Engineer: The site on this peptidase inhibitor family I36 protein from Streptomyces mixes exposed hydrophobic side chains with charged loop residues and stretches of strand. How does a small helical binder cover the greasy parts while satisfying the polar groups beside them? We start with these sequences.

Target: MSLTKRAAVITSAAALTGVAFLPSAGAADTTSSISTSKVIQTRDGSPRAISCDKGDVCFYNSDWKRCSWPVADVNWSTGVLQCSWAKTRNVYYVWNNGTSNASGVAYYLNADYKNRVGCTRQQKSGYLQNTYKVASHKWISGNCG

Starting minibinder: QPLSERDRRRARDYARRHVRPDPDVEHLNRFYPDLLREVRPRSRAEVRVLIRIVEEVVAELRAA

In silico complex, binder last:
Amino acid sequence: MSLTKRAAVITSAAALTGVAFLPSAGAADTTSSISTSKVIQTRDGSPRAISCDKGDVCFYNSDWKRCSWPVADVNWSTGVLQCSWAKTRNVYYVWNNGTSNASGVAYYLNADYKNRVGCTRQQKSGYLQNTYKVASHKWISGNCG
Amino acid sequence: QPLSERDRRRARDYARRHVRPDPDVEHLNRFYPDLLREVRPRSRAEVRVLIRIVEEVVAELRAA
Repeated sequence: MSLTKRAAVITSAAALTGVAFLPSAGAADTTSSISTSKVIQTRDGSPRAISCDKGDVCFYNSDWKRCSWPVADVNWSTGVLQCSWAKTRNVYYVWNNGTSNASGVAYYLNADYKNRVGCTRQQKSGYLQNTYKVASHKWISGNCG
Repeated sequence: QPLSERDRRRARDYARRHVRPDPDVEHLNRFYPDLLREVRPRSRAEVRVLIRIVEEVVAELRAA
């Protein structure tokens, strides 16, 4: 399963791997509730509700504006899903709500997946240690770090 | 309603020609940007419909 929605696509095909190996085959499969909202502690200690749709990766700047994708994006500044603040603001927080068996989502300083600056594993979220203007992302099957 | 029936047919036909029946991460990373350039969805909701169509096509290809 890949980072795009099809990382999810491959497997939930009802009979298949899904992983889970494996195809998801039945009620005894590994089922986890996929949350799409949560409250986090901001760096100043205040609670904040954020949301990220199932199957998406969500990137937040320091004003907590979100850009989100259900698929990889080779250039955040173009296309139908372009991120309006990508050229001017750094990413502060990432929530990878991806549903595939990819390792995680990698994100890059430049378009075309160049200059990787981080990776967030599937179903994980967190602040970046350093913040960056990100220009592309994709799910990966290798080590996410 | 997101994505016209004509565009759904275009997307399905495109996926049948281009998606592998066992697509890996690298394939999908190339496939989806090309699909979006082909169909030119106008919203996130339309992109989600495209993803569903691709999942159906993959399932069809694997069952064949």

Analyst: The structures are models, and every verdict on stronger, weaker or unchanged binding is computed rather than measured. Initially, the binder's second helix places Val25 against the target's Trp139, Ile140 and Ser141, Asn29 against Lys138 and the Trp139 backbone, and Tyr32 against Val71. Its third helix brings Arg44, Val47, Arg48 and Ile51 to the target's stretch from Ser68 to Val71, its Leu81, and the acidic pair Asp53 and Asp56.

Engineer: Each step is compared with the reference, the best design so far. What do V25P and I51V do to the starting design?

Analyst: They give a large predicted gain and become the reference. The binder settles differently: Pro25 keeps the target's Trp139 and Ile140, trading Ser141 for Ala102, while Val51 keeps Pro70 and releases Val71. Compact nonpolar side chains may seat the helices better, though neither change can be credited alone.

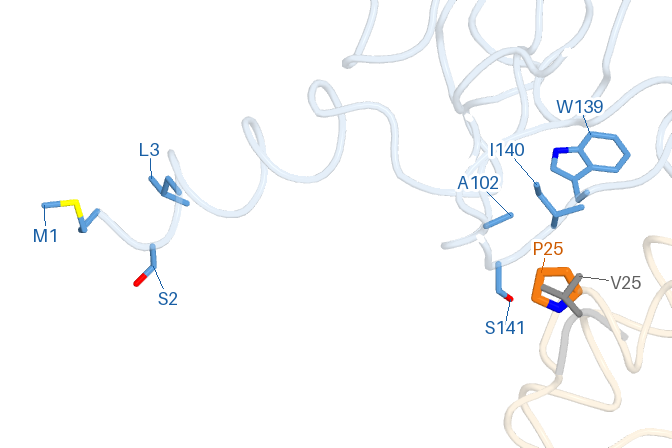
V25P near the target's Ala102, Trp139, Ile140 and Ser141, with old side chains gray, new ones orange and target residues blue. The close-ups each come from a single predicted structure, whose polar contacts are dashed; the text goes by what most predictions agree on, which may be fewer bonds.

Engineer: What about V47N and R48K, both in the third helix?

Analyst: That variant is predicted to bind far more weakly. Lys48 preserves the salt bridges to the target's Asp53 and Asp56, and Asn47 touches Pro70 as well as Leu81, so lost contacts don't explain it. A polar amide may be costly between hydrophobic residues, and lysine may imitate arginine poorly.

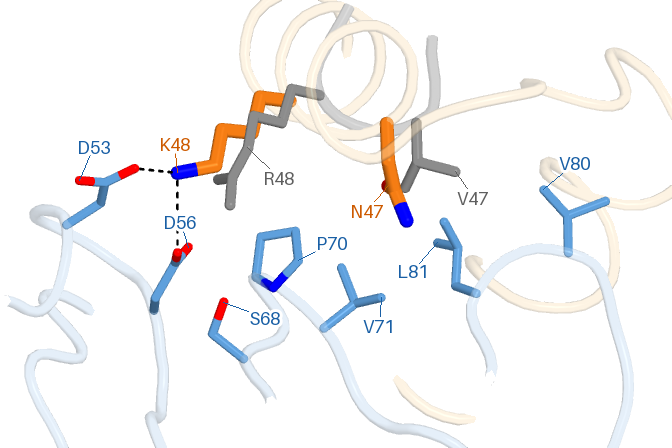
V47N and R48K with the target's Asp53, Asp56, Pro70 and Leu81.

Engineer: And P41S with R48F?

Analyst: A predicted loss. Loop position 41 only grazes the target's Val80 either way. Phe48 rests against Asp56 and Pro70, but both salt bridges disappear, plausibly leaving the carboxylates partly covered and uncompensated.

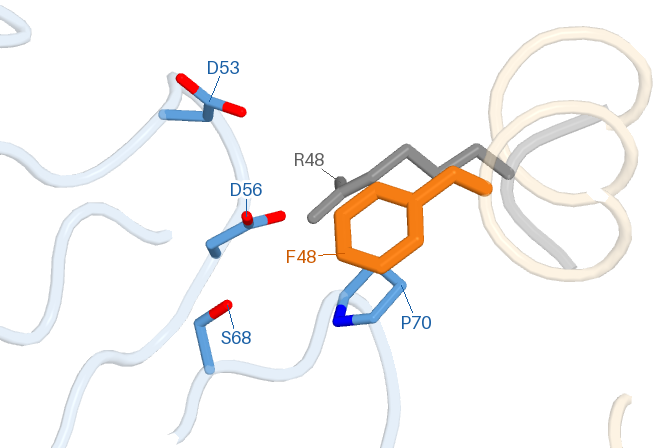
R48F beside the target's Asp53, Asp56 and Pro70.

Engineer: How do S43L and R44I fare?

Analyst: The calculation disfavors them. In the reference, Arg44 hydrogen-bonds to the target backbone at Ser68, Leu81 and Gln82. Ile44 lies against Pro70 and Leu81 but cannot donate those bonds, and Leu43 finds no lasting partner. New contacts from the binder's Arg48 to Ser68 and Pro70 apparently don't compensate.

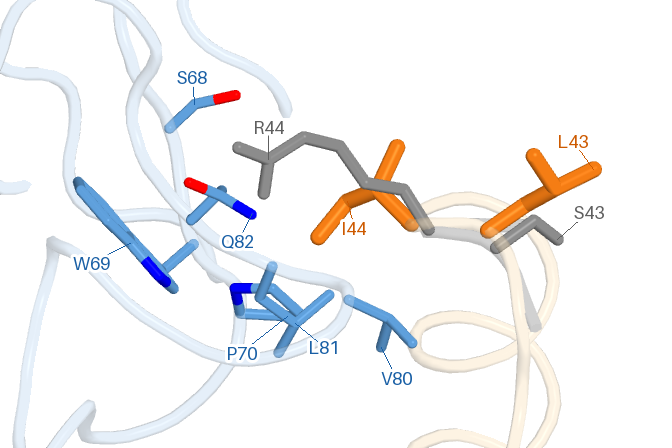
S43L and R44I near the target's Ser68, Pro70, Leu81 and Gln82.

Engineer: Suppose we make P25H and V51L.

Analyst: The predicted binding is weaker. His25 retains the target's Ala102 but loses Trp139 and Ile140, while Leu51 reaches Val71 alongside Pro70. The binder repositions, bringing its Asn29 to Ala72 and Tyr113. Giving up the hydrophobic strand patch may outweigh those additions.

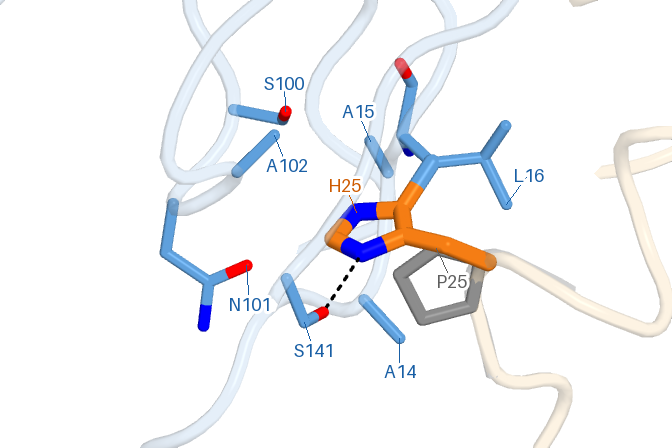
P25H near the target's Ala102 and Ser141, with the old binder laid onto the new pose.

Engineer: What happens with R44L and R48L?

Analyst: The predicted loss is large, and the model cannot place the binder reliably. Leucines can supply neither Arg44's hydrogen bonds to the target backbone nor Arg48's salt bridges, so this helix probably loses its polar anchoring.

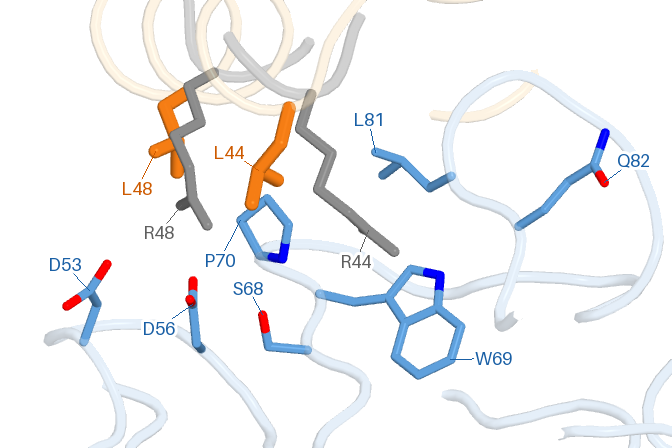
R44L and R48L with the target's Asp53, Asp56, Ser68 and Leu81.

Engineer: And the aromatic pair S43F and R44W?

Analyst: It is disfavored by the calculation. Trp44 spreads across the target's Ser68, Trp69, Pro70 and Leu81 without Arg44's hydrogen bonds, and Phe43 merely brushes Val80. Broad coverage seems an inadequate substitute for polar pairing.

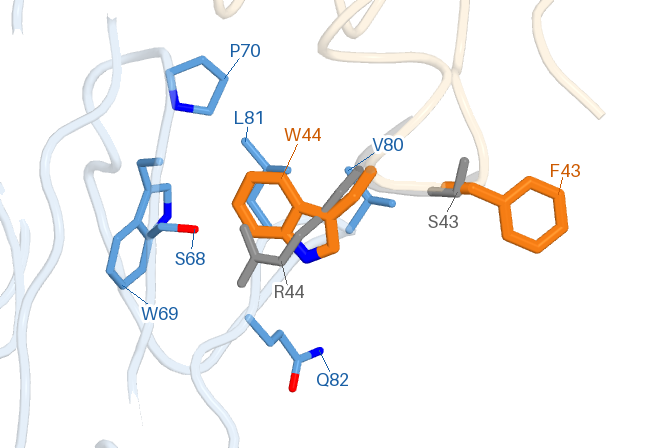
S43F and R44W near the target's Ser68, Trp69, Pro70 and Leu81.

Engineer: What do R44Y and E46D give?

Analyst: This design is predicted to bind more tightly and becomes the reference, keeping Pro25 and Val51. Tyr44 gives up the backbone bonds but lays its ring on the target's Pro70 and Leu81 and hydrogen-bonds to Asp53 and Asp56. The binder's Arg48 adds the Lys54 backbone and Pro70, with its salt bridge now to Asp56 alone. Position 46 makes no persistent contact before or after, so tyrosine's combination of ring and hydroxyl is the likelier cause, though it isn't tested alone.

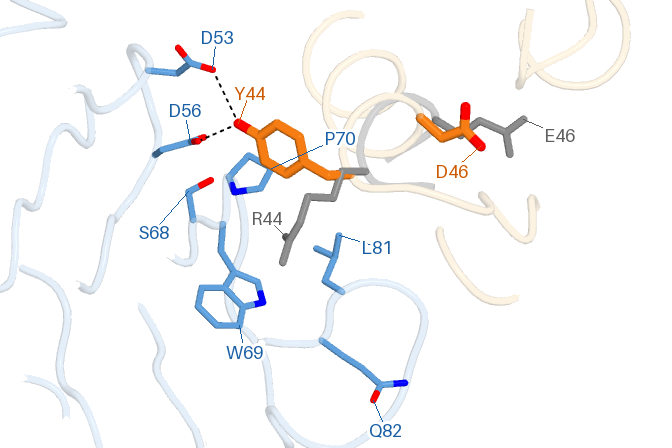
R44Y and E46D with the target's Asp53, Asp56, Pro70 and Leu81.

Engineer: From there, what about P41R and Y44A?

Analyst: They bring a large predicted loss. Ala44 only skims the target's Val80 and Leu81, losing Pro70 and both aspartate bonds, while Arg41 stays marginal. The binder's Arg48 also exchanges its Lys54 backbone bond for one to Ser68, suggesting that tyrosine helps position it.

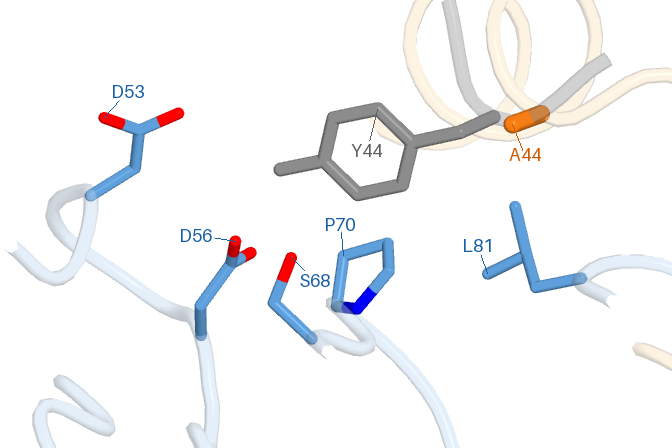
Y44A near the target's Asp53, Asp56, Pro70 and Leu81.

Engineer: How does R48F do in this reference, paired with S43K?

Analyst: The calculation strongly disfavors it. Phe48 contacts the target's Asp56 and Pro70 without the salt bridge or Lys54 backbone bond, and the binder's Tyr44 loses its bond to Asp53. Lys43 hardly reaches Val80. Positions 44 and 48 appear to share one polar network.

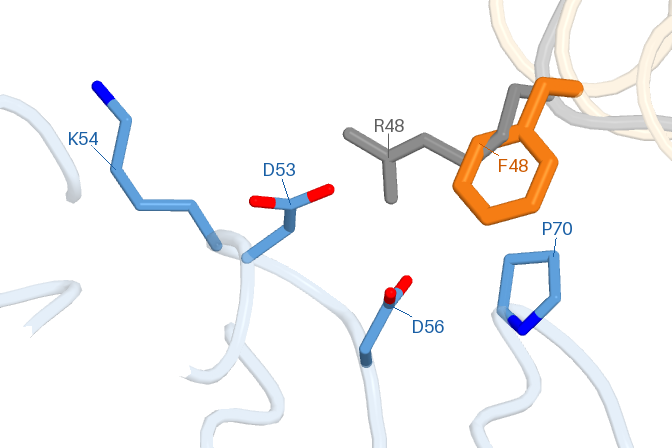
R48F beside the target's Asp53, Lys54, Asp56 and Pro70.

Engineer: And N29S with R48N?

Analyst: Binding is predicted to be much weaker, with no dependable arrangement of the complex. Serine may be too short for Asn29's bond to the target's Trp139 backbone, and asparagine lacks Arg48's reach and charge. Both helices could lose an anchor at once.

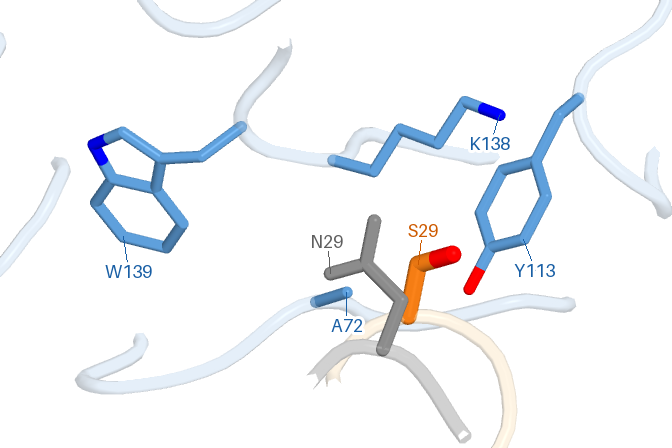
N29S near the target's Lys138 and Trp139.

Engineer: What follows from R6A and Y32L?

Analyst: A loss, in the prediction. Position 6, in the first helix, has no stable target contact either way. Leu32 still meets the target's Val71, and the binder's Val47 joins it there, so the contacts offer no clear explanation.

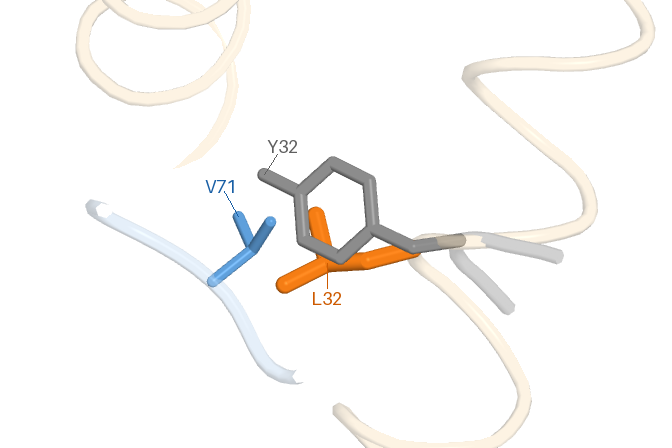
Y32L beside the target's Val71.

Engineer: What about Y32F with R42M?

Analyst: The pair is predicted to bind more weakly. Phe32 keeps the target's Val71 and loop position 42 remains at the fringe of Val80, although the binder moves. The missing hydroxyl or lost charge could matter, but the contacts don't show how.

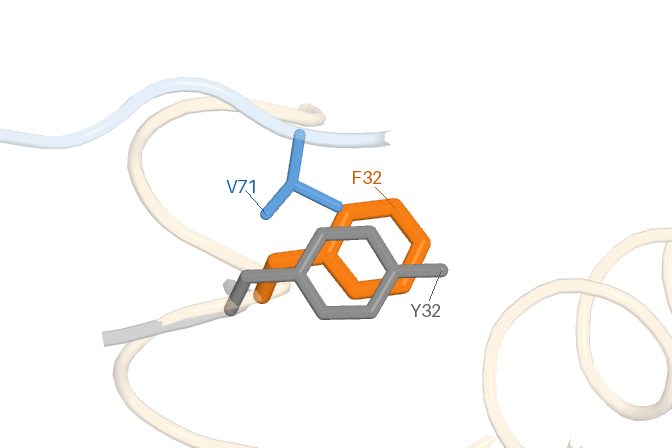
Y32F beside the target's Val71.

Engineer: And N29Q with Y32R?

Analyst: These are heavily disfavored by the calculation, which finds no trustworthy binding geometry. Glutamine's extra length may misplace the amide that bonds to the target's Trp139 backbone, while arginine would bring charge to hydrophobic Val71.

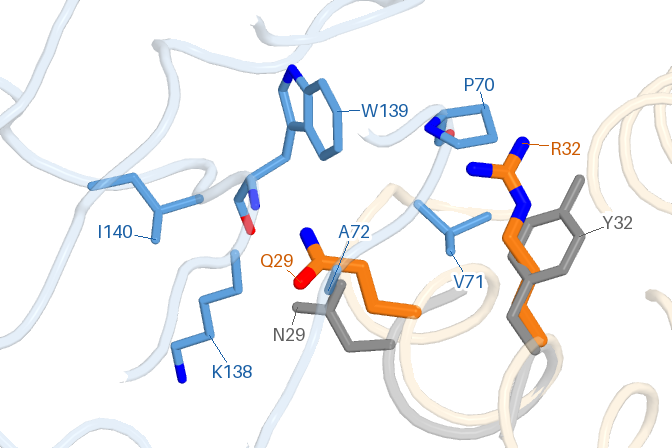
N29Q and Y32R near the target's Val71, Lys138 and Trp139, with the variant laid onto the earlier design's pose.

Engineer: How do Y32A and R48H compare with the reference?

Analyst: They show a large predicted loss. Ala32 still touches the target's Val71. His48 keeps Pro70 and hydrogen-bonds to Asp56, but the salt bridge and Lys54 bond are gone. The binder reorients, and its Tyr44 leaves Pro70 for Ser68. Shorter, mostly neutral histidine probably holds this acidic loop less well.

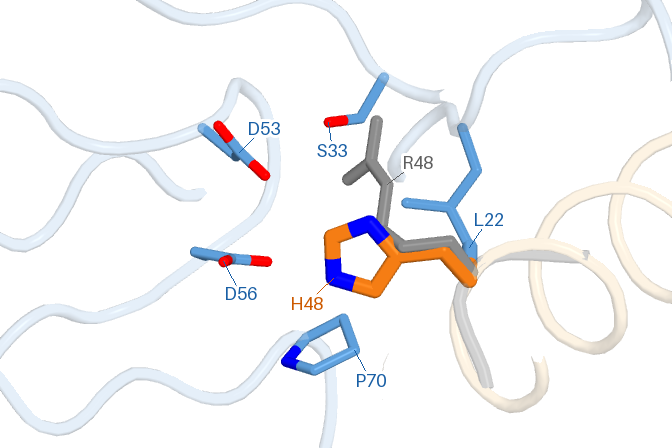
R48H near the target's Asp53, Asp56 and Pro70, with the old binder laid onto the new pose.

Engineer: What do N29H and S43K do?

Analyst: Predicted binding falls sharply. His29 keeps the target's Lys138 and gains contact and a hydrogen bond with Tyr113, but loses the Trp139 backbone bond. The binder's Arg48 even regains its Asp53 salt bridge. That backbone bond may be worth more than these additions, although peripheral Lys43 could contribute to the loss.

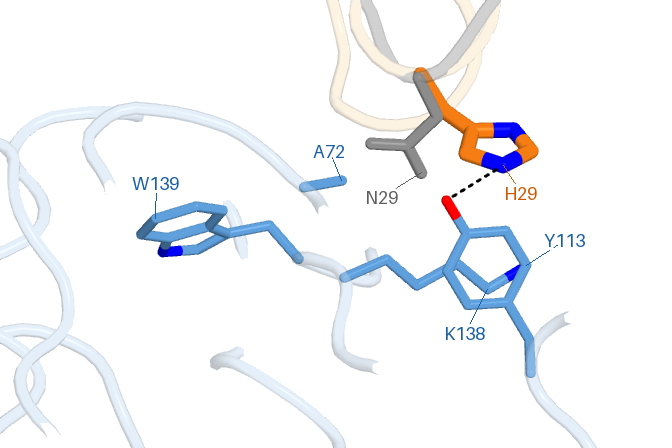
N29H with the target's Tyr113, Lys138 and Trp139.

Engineer: And Y32G with R37A?

Analyst: The calculation disfavors them. Gly32 scarcely reaches the target's Val71, and position 37 has no consistent partner in either form. As the binder shifts, its Asn29 gains contact with Ala72 and Trp139 and its Tyr44 with Ser68, but Tyr44 and Arg48 both leave Pro70. Glycine may also loosen the helix.

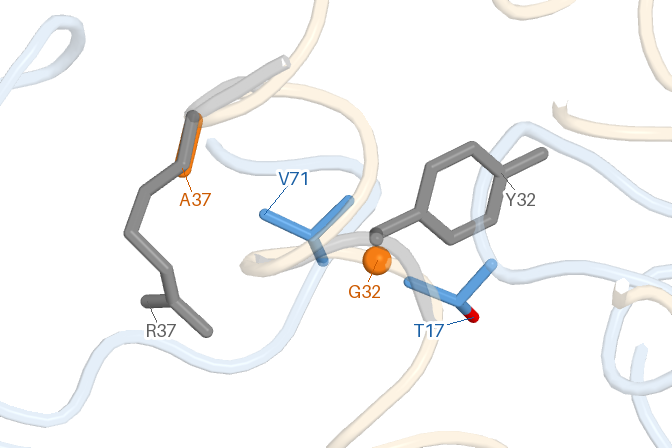
Y32G and R37A with the target's Thr17 and Val71, with the old binder laid onto the new pose.

Engineer: Which design comes out best overall?

Analyst: The one carrying V25P, I51V, R44Y and E46D. It is predicted to bind far more tightly than the start, with a confidently modelled interface.

Final minibinder: QPLSERDRRRARDYARRHVRPDPDPEHLNRFYPDLLREVRPRSYADVRVLVRIVEEVVAELRAA

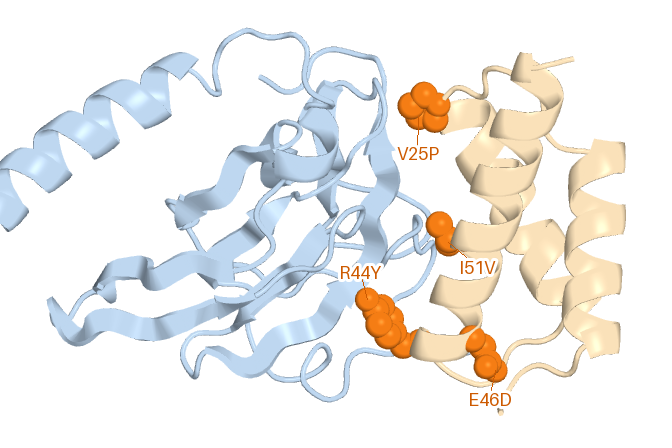
The final complex, with the target pale blue, the binder pale orange and side chains that differ from the start as orange spheres.

Engineer: So what does this target want from a binder?

Analyst: Because changes come in pairs, individual preferences are inferences. On the second helix, the predictions favor compact Pro25 against the target's Ala102, Trp139, Ile140 and Ser141, Asn29 with its amide bonded to the Trp139 backbone, and Tyr32 over Val71. On the third, they favor Tyr44, whose ring covers Pro70 and Leu81 while its hydroxyl reaches Asp53 and Asp56, beside long, positive Arg48 engaging Asp56 and the Lys54 backbone. Small hydrophobic Val47 and Val51 suit Leu81 and Pro70.

The predictions argue against purely hydrophobic side chains at binder positions 44 and 48, and every variant replacing Asn29, Tyr32 or Arg48 is disfavored. Changes in the loop from 41 to 43 show no benefit. What they favor is hydrophobic coverage that also gives the target's nearby carboxylates and backbone a polar partner.